Side-chain edits in a minibinder against a bacterial anti-sigma factor antagonist

The starting design is a 77-residue minibinder that lays its second and fourth helices against a largely helical face of the target, a bacterial anti-sigma factor antagonist. All structures and binding changes described here are computed, not measured in the laboratory.

Target sequence: MEIQEKKINDIVVLRLSGRIDAFTSEKLEEEINSIMNTGQTKFIVNFEDVNYISSSGLRVFLGAYKTLLQNKGVLRFSAMPDPVLKIFALAGFDKIFGIYPTDQKAIEDFEEPAPHRRTG

Starting design: PFLKKLTFEEMAKYLVEQAGKPDDTFEFPEEYLESLLKFSSEQIKELARRVREKGNHKNPAYRKILMMLSLFAEVNQ

This is the structural model for those sequences.
């Protein structure tokens, strides 16, 4: 599994490729936590080249979401392939997270109030 | 900012009700997420126990709710 990081203004875009399983989830968690520890609060995770996610991977993203929510941050997903989206849906995550067709659409919603978790 | 905070008992009643429905109409309101994330892992495990006890195991929502609670229990450790 490969992780490519880039930053667009104050938004971190993580492009993932390969499989997110029990082994690769540990690296993913470490990378995300490291970036959050530098104070970054706006994340887009691009799934275009991800072909599988395990429950360990789902846990990593839920943990990141919890941390970002506590720090008034935002976590969004982009370019999610249908097989992965079905796995998110089995866990109810399609109801929890903002999932966008492209990085561009996810970035545009940062410029407007996020439609998910509207709290005021 | 107001987000409706559910007590443990209100959340348990809601999840058991959703897991007991005869069809797959499970809705998880966004305002409940903050409450689930603040419950202890032990509270989440108790929610799961009640869902297993009183839910409809043939309903797809039953399995979705139990999988969701398992992930929250791990995160809330």
């Amino acid at each position: 599994m490969e992780i490519q990081e880039k930053k667009i203004n104050d938004i971190v875009v993580l492009r993932l490729s390969g499989r997110i399983d029990a082994f690769t989830s540990e690296k993913l968690e470490e990378e995300i936590n490291s970036i959050m520890n530098t104070g970054q609060t706006k994340f887009i995770v691009n799934f275009e080249d991800v072909n599988y996610i395990s429950s360990s991977g789902l846990r990593v993203f839920l943990g990141a979401y919890k941390t970002l929510l506590q720090n008034k941050g935002v976590l969004r997903f982009s370019a999610m392939p249908d097989p992965v989206l079905k796995i998110f849906a089995l866990a109810g995550f399609d109801k929890i997270f903002g999932i966008y067709p492209t990085d561009q659409k996810a970035i545009e919603d940062f410029e407007e109030p996020a439609p998910h978790r509207r709290t005021g | 900012p107001f987000l409706k905070k559910l007590t443990f008992e209100e959340m348990a009643k809601y999840l058991v009700e959703q897991a007991g429905k005869p069809d797959d109409t499970f809705e998880f309101p966004e305002e409940y997420l903050e409450s689930l994330l603040k419950f202890s892992s032990e509270q989440i495990k108790e929610l799961a126990r009640r869902v297993r006890e009183k839910g409809n195991h043939k309903n797809p929502a039953y399995r979705k709710i139990l999988m969701m609670l398992s992930l929250f229990a791990e995160v809330n450790q």

From binder helix 2, Leu33 rests on target Tyr65 and Ile96, and Leu37 on target Tyr65 and Lys66. From helix 4, Met67 meets target Leu90 and Ala91, while Leu71, Phe72 and Val75 together cover target Leu58, Arg59, Leu62, Gly63 and Phe93. Binder Glu74 forms a salt bridge with target Arg59. Every edit is in the binder, and each mutant is built on and compared with the reference, the best design so far.

In silico, Phe72→Tyr in helix 4 should lower affinity for the target. The ring stays on target Leu62 and also reaches Ile96, so lost contact does not explain the result. One possibility is that a hydroxyl is poorly accommodated between these nonpolar side chains. Phe72 stays.

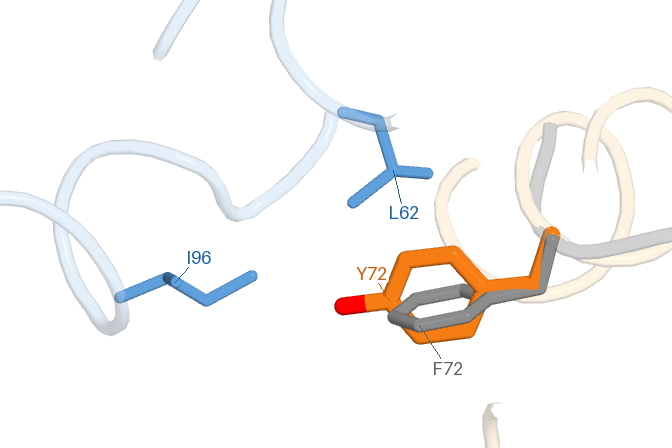
Phe72→Tyr beside target Leu62 and Ile96, with the old side chain in gray, the new one in orange and target residues in blue. Here and below, any dashes link polar atoms that lie close in one sampled model; the description keeps to bonds found in a majority of the models.

Once Lys64→Phe is introduced in helix 4, the design is predicted to bind more weakly. The lysine only grazes target Ala89, Leu90 and Ala91; the phenylalanine lies against the latter two, but the pose shifts and binder Leu33 leaves target Tyr65. Fitting the ring may come at the expense of packing elsewhere. The edit is dropped.

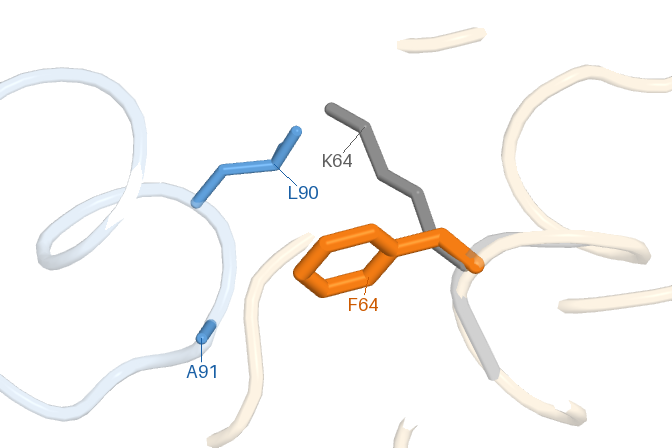
Lys64→Phe near target Leu90 and Ala91, with the old binder superimposed on the new pose.

With Lys64→Gln, the model suggests a better binder than the reference. In place of the lysine's glancing contact, glutamine hydrogen-bonds to the backbone of target Ala89 and touches Gly92. A neutral amide plausibly suits this exposed stretch of main chain. This mutant becomes the reference.

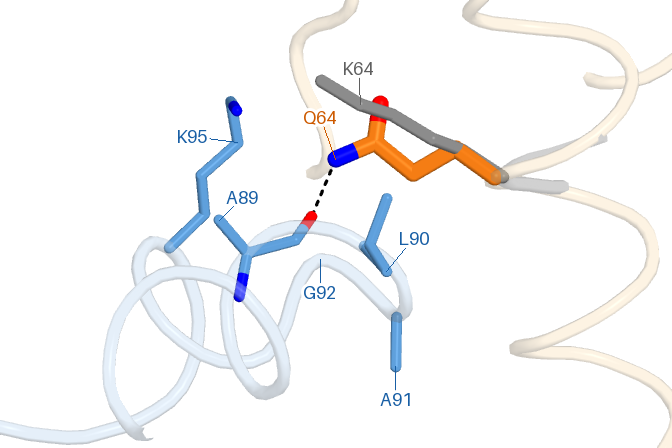
Lys64→Gln with target Ala89, Leu90, Ala91, Gly92 and Lys95.

In silico, Leu37→Phe in helix 2 with Met67→Ile in helix 4 should raise affinity greatly. Phe37 keeps the leucine's contacts with target Tyr65 and Lys66 and extends to Leu62 and Leu69, while Ile67 meets target Leu90 and Ala91 as methionine does. Wider nonpolar coverage by the ring is a reasonable explanation, but neither edit is tested alone. Both are carried forward.

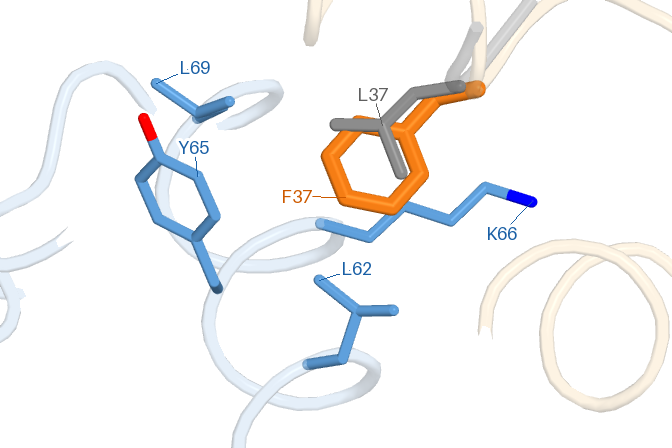
Leu37→Phe among target Leu62, Tyr65, Lys66 and Leu69.

Once Phe8→Pro is introduced in helix 1, predicted binding is neither appreciably tighter nor weaker. Neither residue makes lasting contact with the target, which fits the outcome, although proline can disturb a helix. The reference keeps Phe8.

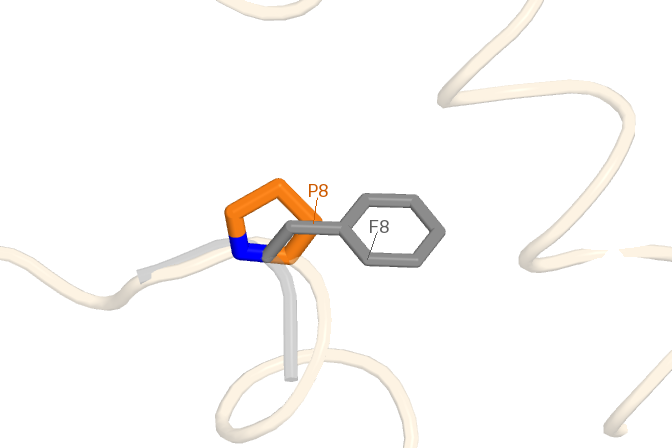
Phe8→Pro, with no target residue near enough to be drawn.

With Leu33→Phe and Gln64→Leu, the model suggests a far poorer binder than the reference. In helix 2, residue 33 keeps target Ile96 but loses Tyr65. Residue 64 trades its hydrogen bond to target Ala89 for nonpolar contact with Leu90, Ala91 and Gly92. Either loss could matter, and neither edit is kept.

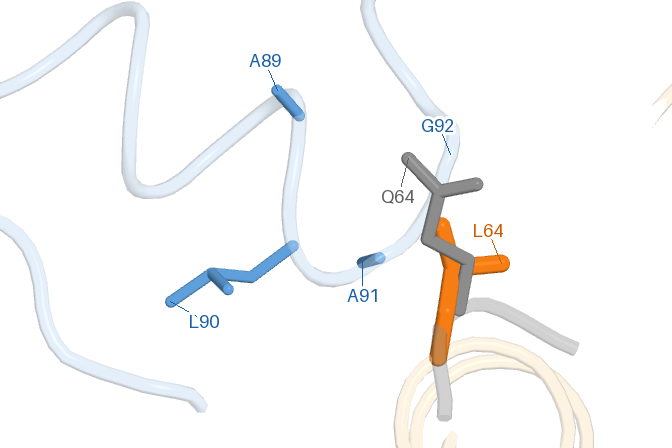
Gln64→Leu beside target Ala89, Leu90, Ala91 and Gly92.

In silico, Glu74→His in helix 4 should reduce affinity. Histidine still lies against target Arg59 and hydrogen-bonds to it, but the salt bridge is gone. A mostly neutral ring appears to be an inadequate substitute for a carboxylate opposite this positive charge. Glu74 is retained.

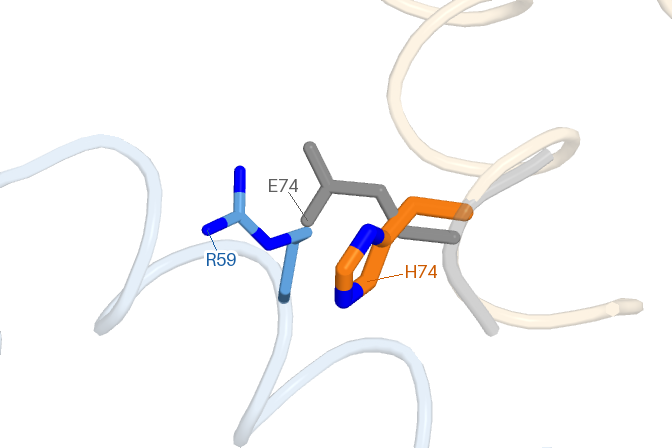
Glu74→His opposite target Arg59.

Once Glu30→Asp is introduced in helix 2, the design is expected to bind about as tightly as before. The shorter side chain gives up the glutamate's contact with target Leu69, suggesting that this contact contributes little. The reference is unchanged.

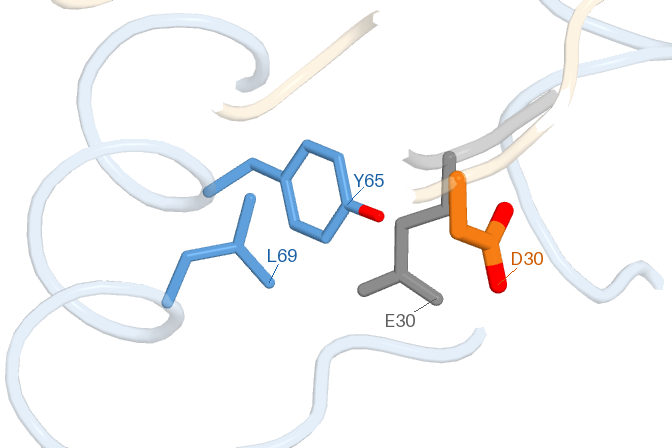
Glu30→Asp near target Tyr65 and Leu69.

With Gln64→Leu alone, the prediction is a much poorer binder than the reference. Leucine sits against target Ala91 and Gly92, but its side chain cannot hydrogen-bond to the Ala89 backbone. This edit thus suffices for a large loss without Leu33→Phe. Together with the phenylalanine result at position 64, it implies that a polar partner is worth more here than hydrophobic contact. Gln64 stays.

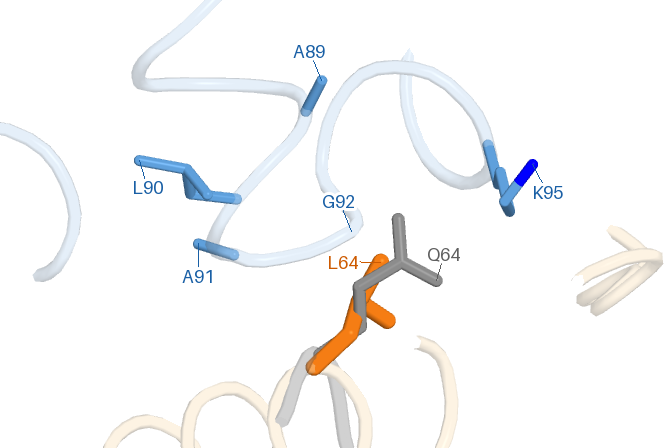
Gln64→Leu with target Ala89, Leu90, Ala91, Gly92 and Lys95.

In silico, the combination of Leu33→Trp, Met68→Leu, Phe72→Val and Val75→Tyr should lower affinity sharply. In the reference, these residues of helices 2 and 4 collectively cover target Leu62, Gly63, Tyr65 and Ile96. The mutant cannot be placed reliably on the target, so its contacts are unknown. Crowding at positions 33 and 75 or a cavity at 72 is conceivable, but no single edit can be blamed. All are discarded.

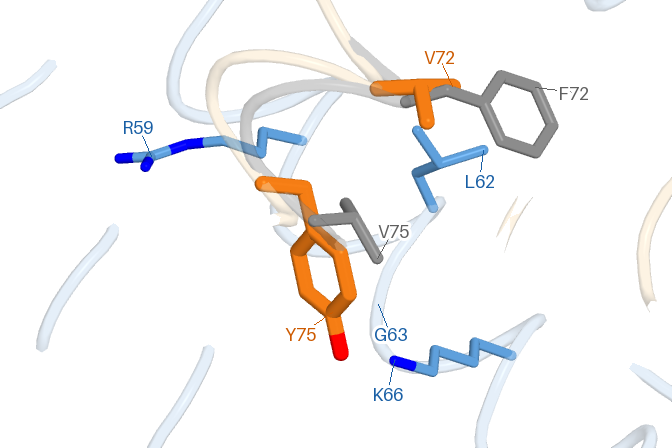
Val75→Tyr and Phe72→Val with target Arg59, Leu62, Gly63 and Lys66.

Once Phe26→Trp is introduced in the loop before helix 2, the design becomes a tighter binder in the model. Phenylalanine just brushes target Lys95, whereas tryptophan lies against Gly92 and Lys95 and makes a backbone hydrogen bond with that lysine. Binder Phe28 and Phe72 also gain contact with target Ile96. The larger ring may seat the whole loop more closely. Trp26 joins the reference.

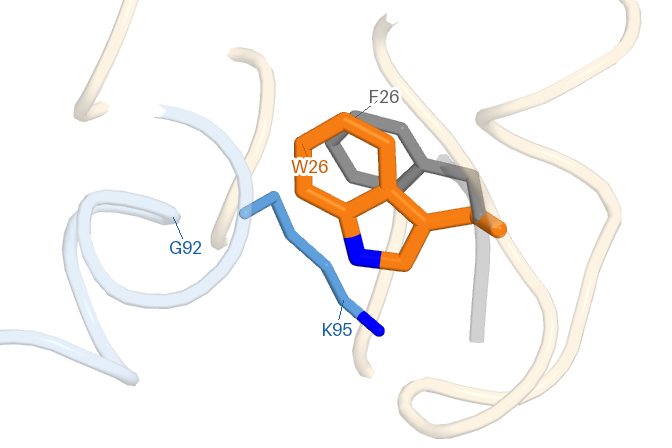
Phe26→Trp beside target Gly92 and Lys95.

With Asp24→Ala, Thr25→Gly, Leu33→Ile and Leu71→Phe, the design is predicted to be a better binder than the reference. In the loop, Ala24 makes a backbone hydrogen bond to target Lys95, which the aspartate hardly reaches, and residue 25 remains off the interface. Ile33 preserves contact with target Tyr65 and Ile96. In helix 4, Phe71 adds target Ser55 and Ala91 to the leucine's partners, Leu58, Arg59 and Phe93. Fuller packing there and the new loop bond may both help. All four edits are carried forward.

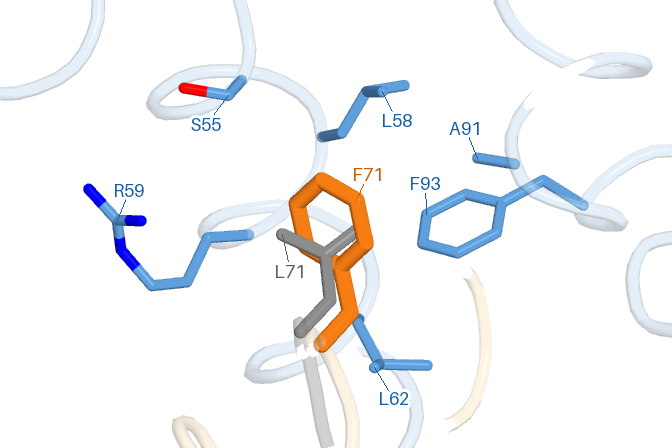
Leu71→Phe among target Ser55, Leu58, Arg59, Leu62, Ala91 and Phe93.

In silico, Phe28→Gln in the same loop should lower affinity greatly. Phenylalanine covers target Ile96, while glutamine finds no stable partner. Binder Ala24 also loses its bond to target Lys95, and binder Trp26 leaves target Gly92. New contacts, including binder Pro29 on target Lys95, do not compensate. The ring probably both shields the isoleucine and braces the loop. Phe28 is kept.

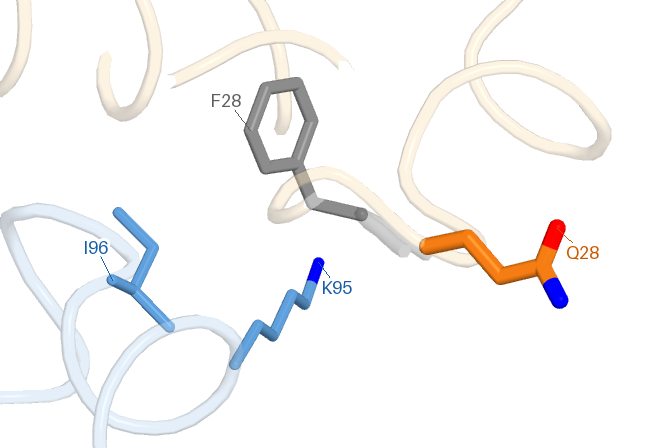
Phe28→Gln near target Lys95 and Ile96.

Once Pro22→Phe, Asp23→Gly, Phe39→Lys and Phe71→Leu are introduced, computed binding is far weaker. The first three are loop positions that stay clear of the target before and after. Leu71 holds target Leu58 and Phe93 but gives up Ser55, Arg59 and Ala91, and binder Ala24 and Trp26 lose their backbone bonds to target Lys95. Removing a proline and adding a glycine may loosen that loop, compounding the reduced packing. The reference stands.

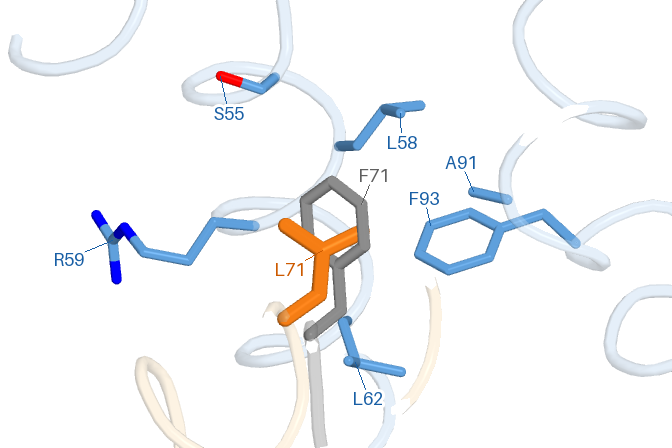
Phe71→Leu with target Ser55, Leu58, Arg59, Leu62, Ala91 and Phe93.

With Phe28→Lys, Arg63→Gln, Gln64→Asn and Phe72→Leu, a poorer binder than the reference is expected. Residues 28 and 72 both lose target Ile96, and binder Trp26 no longer rests on target Gly92 and Lys95. In helix 4, residue 63 still only skims target Leu90, while Asn64 hydrogen-bonds to the backbone of target Ala89 and Leu90. Since that polar link survives, the missing rings are the likelier cause, though the contacts do not explain why the loss is milder than with Phe28→Gln alone. None of these edits is kept.

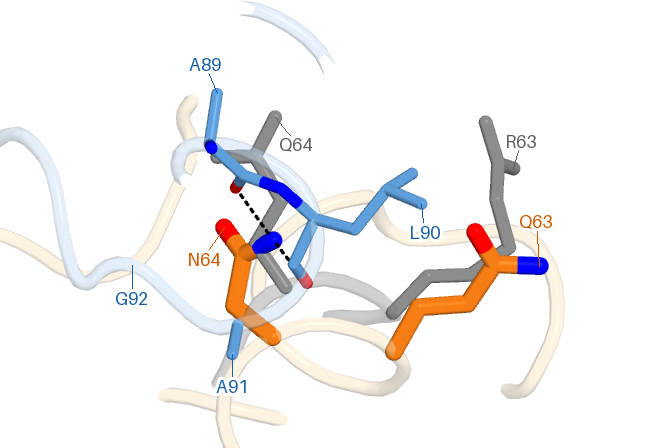
Gln64→Asn and Arg63→Gln beside target Ala89, Leu90, Ala91 and Gly92.

In silico, Glu30→Gln should leave affinity about the same. Glutamate makes only marginal contact with target Tyr65, and glutamine with Tyr65 and Leu69. Considered alongside the aspartate mutant, this suggests that neither charge nor length matters much at this peripheral position. Glu30 remains.

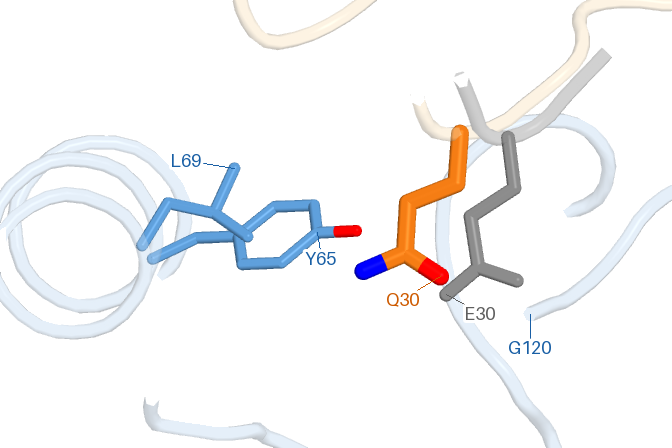
Glu30→Gln with target Tyr65, Leu69 and Gly120.

Once Lys4→Glu, Met11→Ile, Lys45→Arg and Phe71→Leu are introduced, the design is modelled as a weaker binder. The first three, in the opening loop, helix 1 and helix 3, do not engage the target in either form. Leu71 loses target Ser55 and Ala91, and binder Trp26 and Phe28 slip off target Gly92 and Ile96, respectively. This again fits a preference for the ring at position 71, though the other edits could act indirectly. The mutant is set aside.

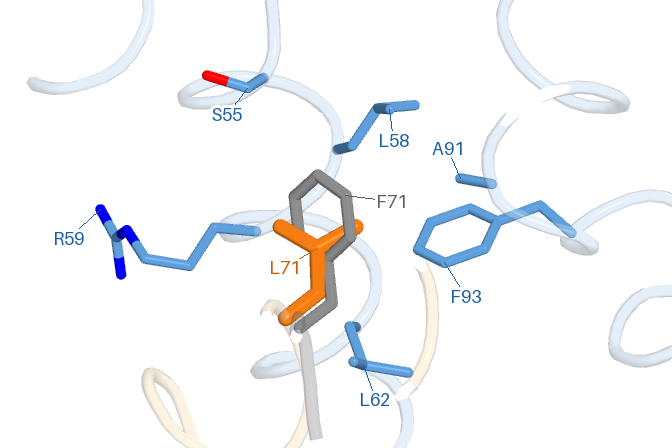
Phe71→Leu amid target Ser55, Leu58, Arg59, Leu62, Ala91 and Phe93.

With Trp26→Phe, Phe37→Leu, Gly55→Leu and Phe71→Ile, the model points to a far poorer binder than the reference. Phe26 retains only a faint contact with target Lys95, Leu37 falls short of target Leu69, and Ile71 gains target Leu62 but loses Ser55 and Ala91. Binder residue 55, in a loop, stays off the interface. Shrinking three aromatic side chains together plausibly accounts for the loss, but their shares cannot be separated. The edits are rejected.

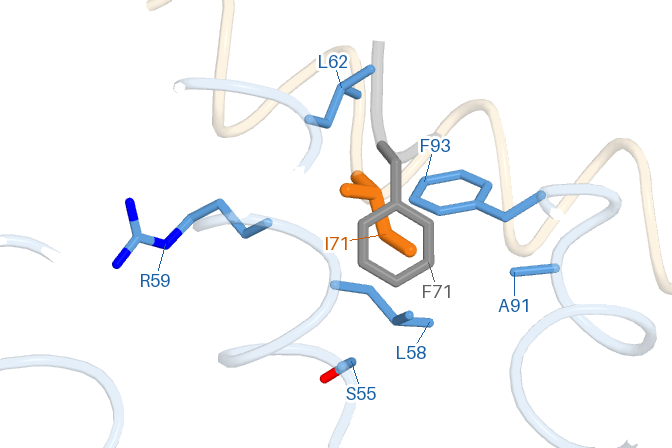
Phe71→Ile among target Ser55, Leu58, Arg59, Leu62, Ala91 and Phe93.

The best design overall carries Asp24→Ala, Thr25→Gly, Phe26→Trp, Leu33→Ile, Leu37→Phe, Lys64→Gln, Met67→Ile and Leu71→Phe. It is predicted to bind far better than the starting design, and its interface is modelled with confidence.

Final design: PFLKKLTFEEMAKYLVEQAGKPDAGWEFPEEYIESLFKFSSEQIKELARRVREKGNHKNPAYRQILIMLSFFAEVNQ

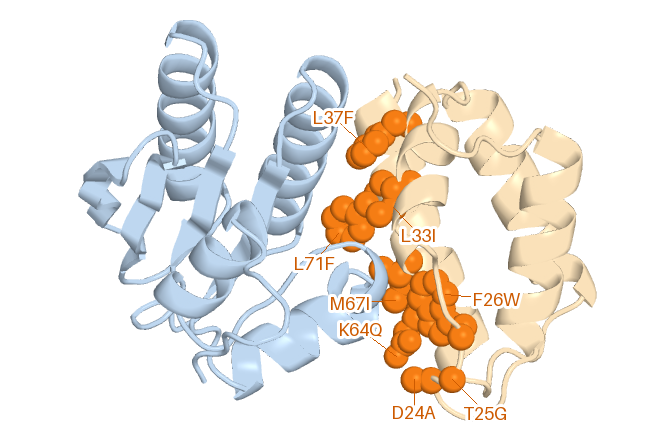
The final complex, with the target in pale blue, the binder in pale orange and side chains that differ from the start as orange spheres.

Against this target, the predictions favor aromatic packing supported by specific polar contacts. Binder Phe37 spans target Leu62, Tyr65, Lys66 and Leu69, and binder Phe71 sits among target Ser55, Leu58, Arg59, Ala91 and Phe93, although the evidence for both comes from combined edits. Single edits support Trp26 against target Gly92 and Lys95, Phe28 against target Ile96, and phenylalanine over tyrosine at position 72, beside target Leu62. They also support the Gln64 amide at the backbone of target Ala89 and the negative charge of Glu74 opposite target Arg59. The binder's smaller aliphatic residues Ile33, Ile67 and Val75 complete the surface, and its residues 24 and 26 make backbone hydrogen bonds to target Lys95.

Binder positions 8 and 30 appear indifferent to the changes tried. The predictions disfavor hydrophobic residues at 64, polar residues at 28, loss of the charge at 74, and combinations that shrink the interface rings or put bulky aromatics at 33 and 75. Added bulk appears to help where it extends existing packing without displacing a hydrogen bond or a neighboring contact.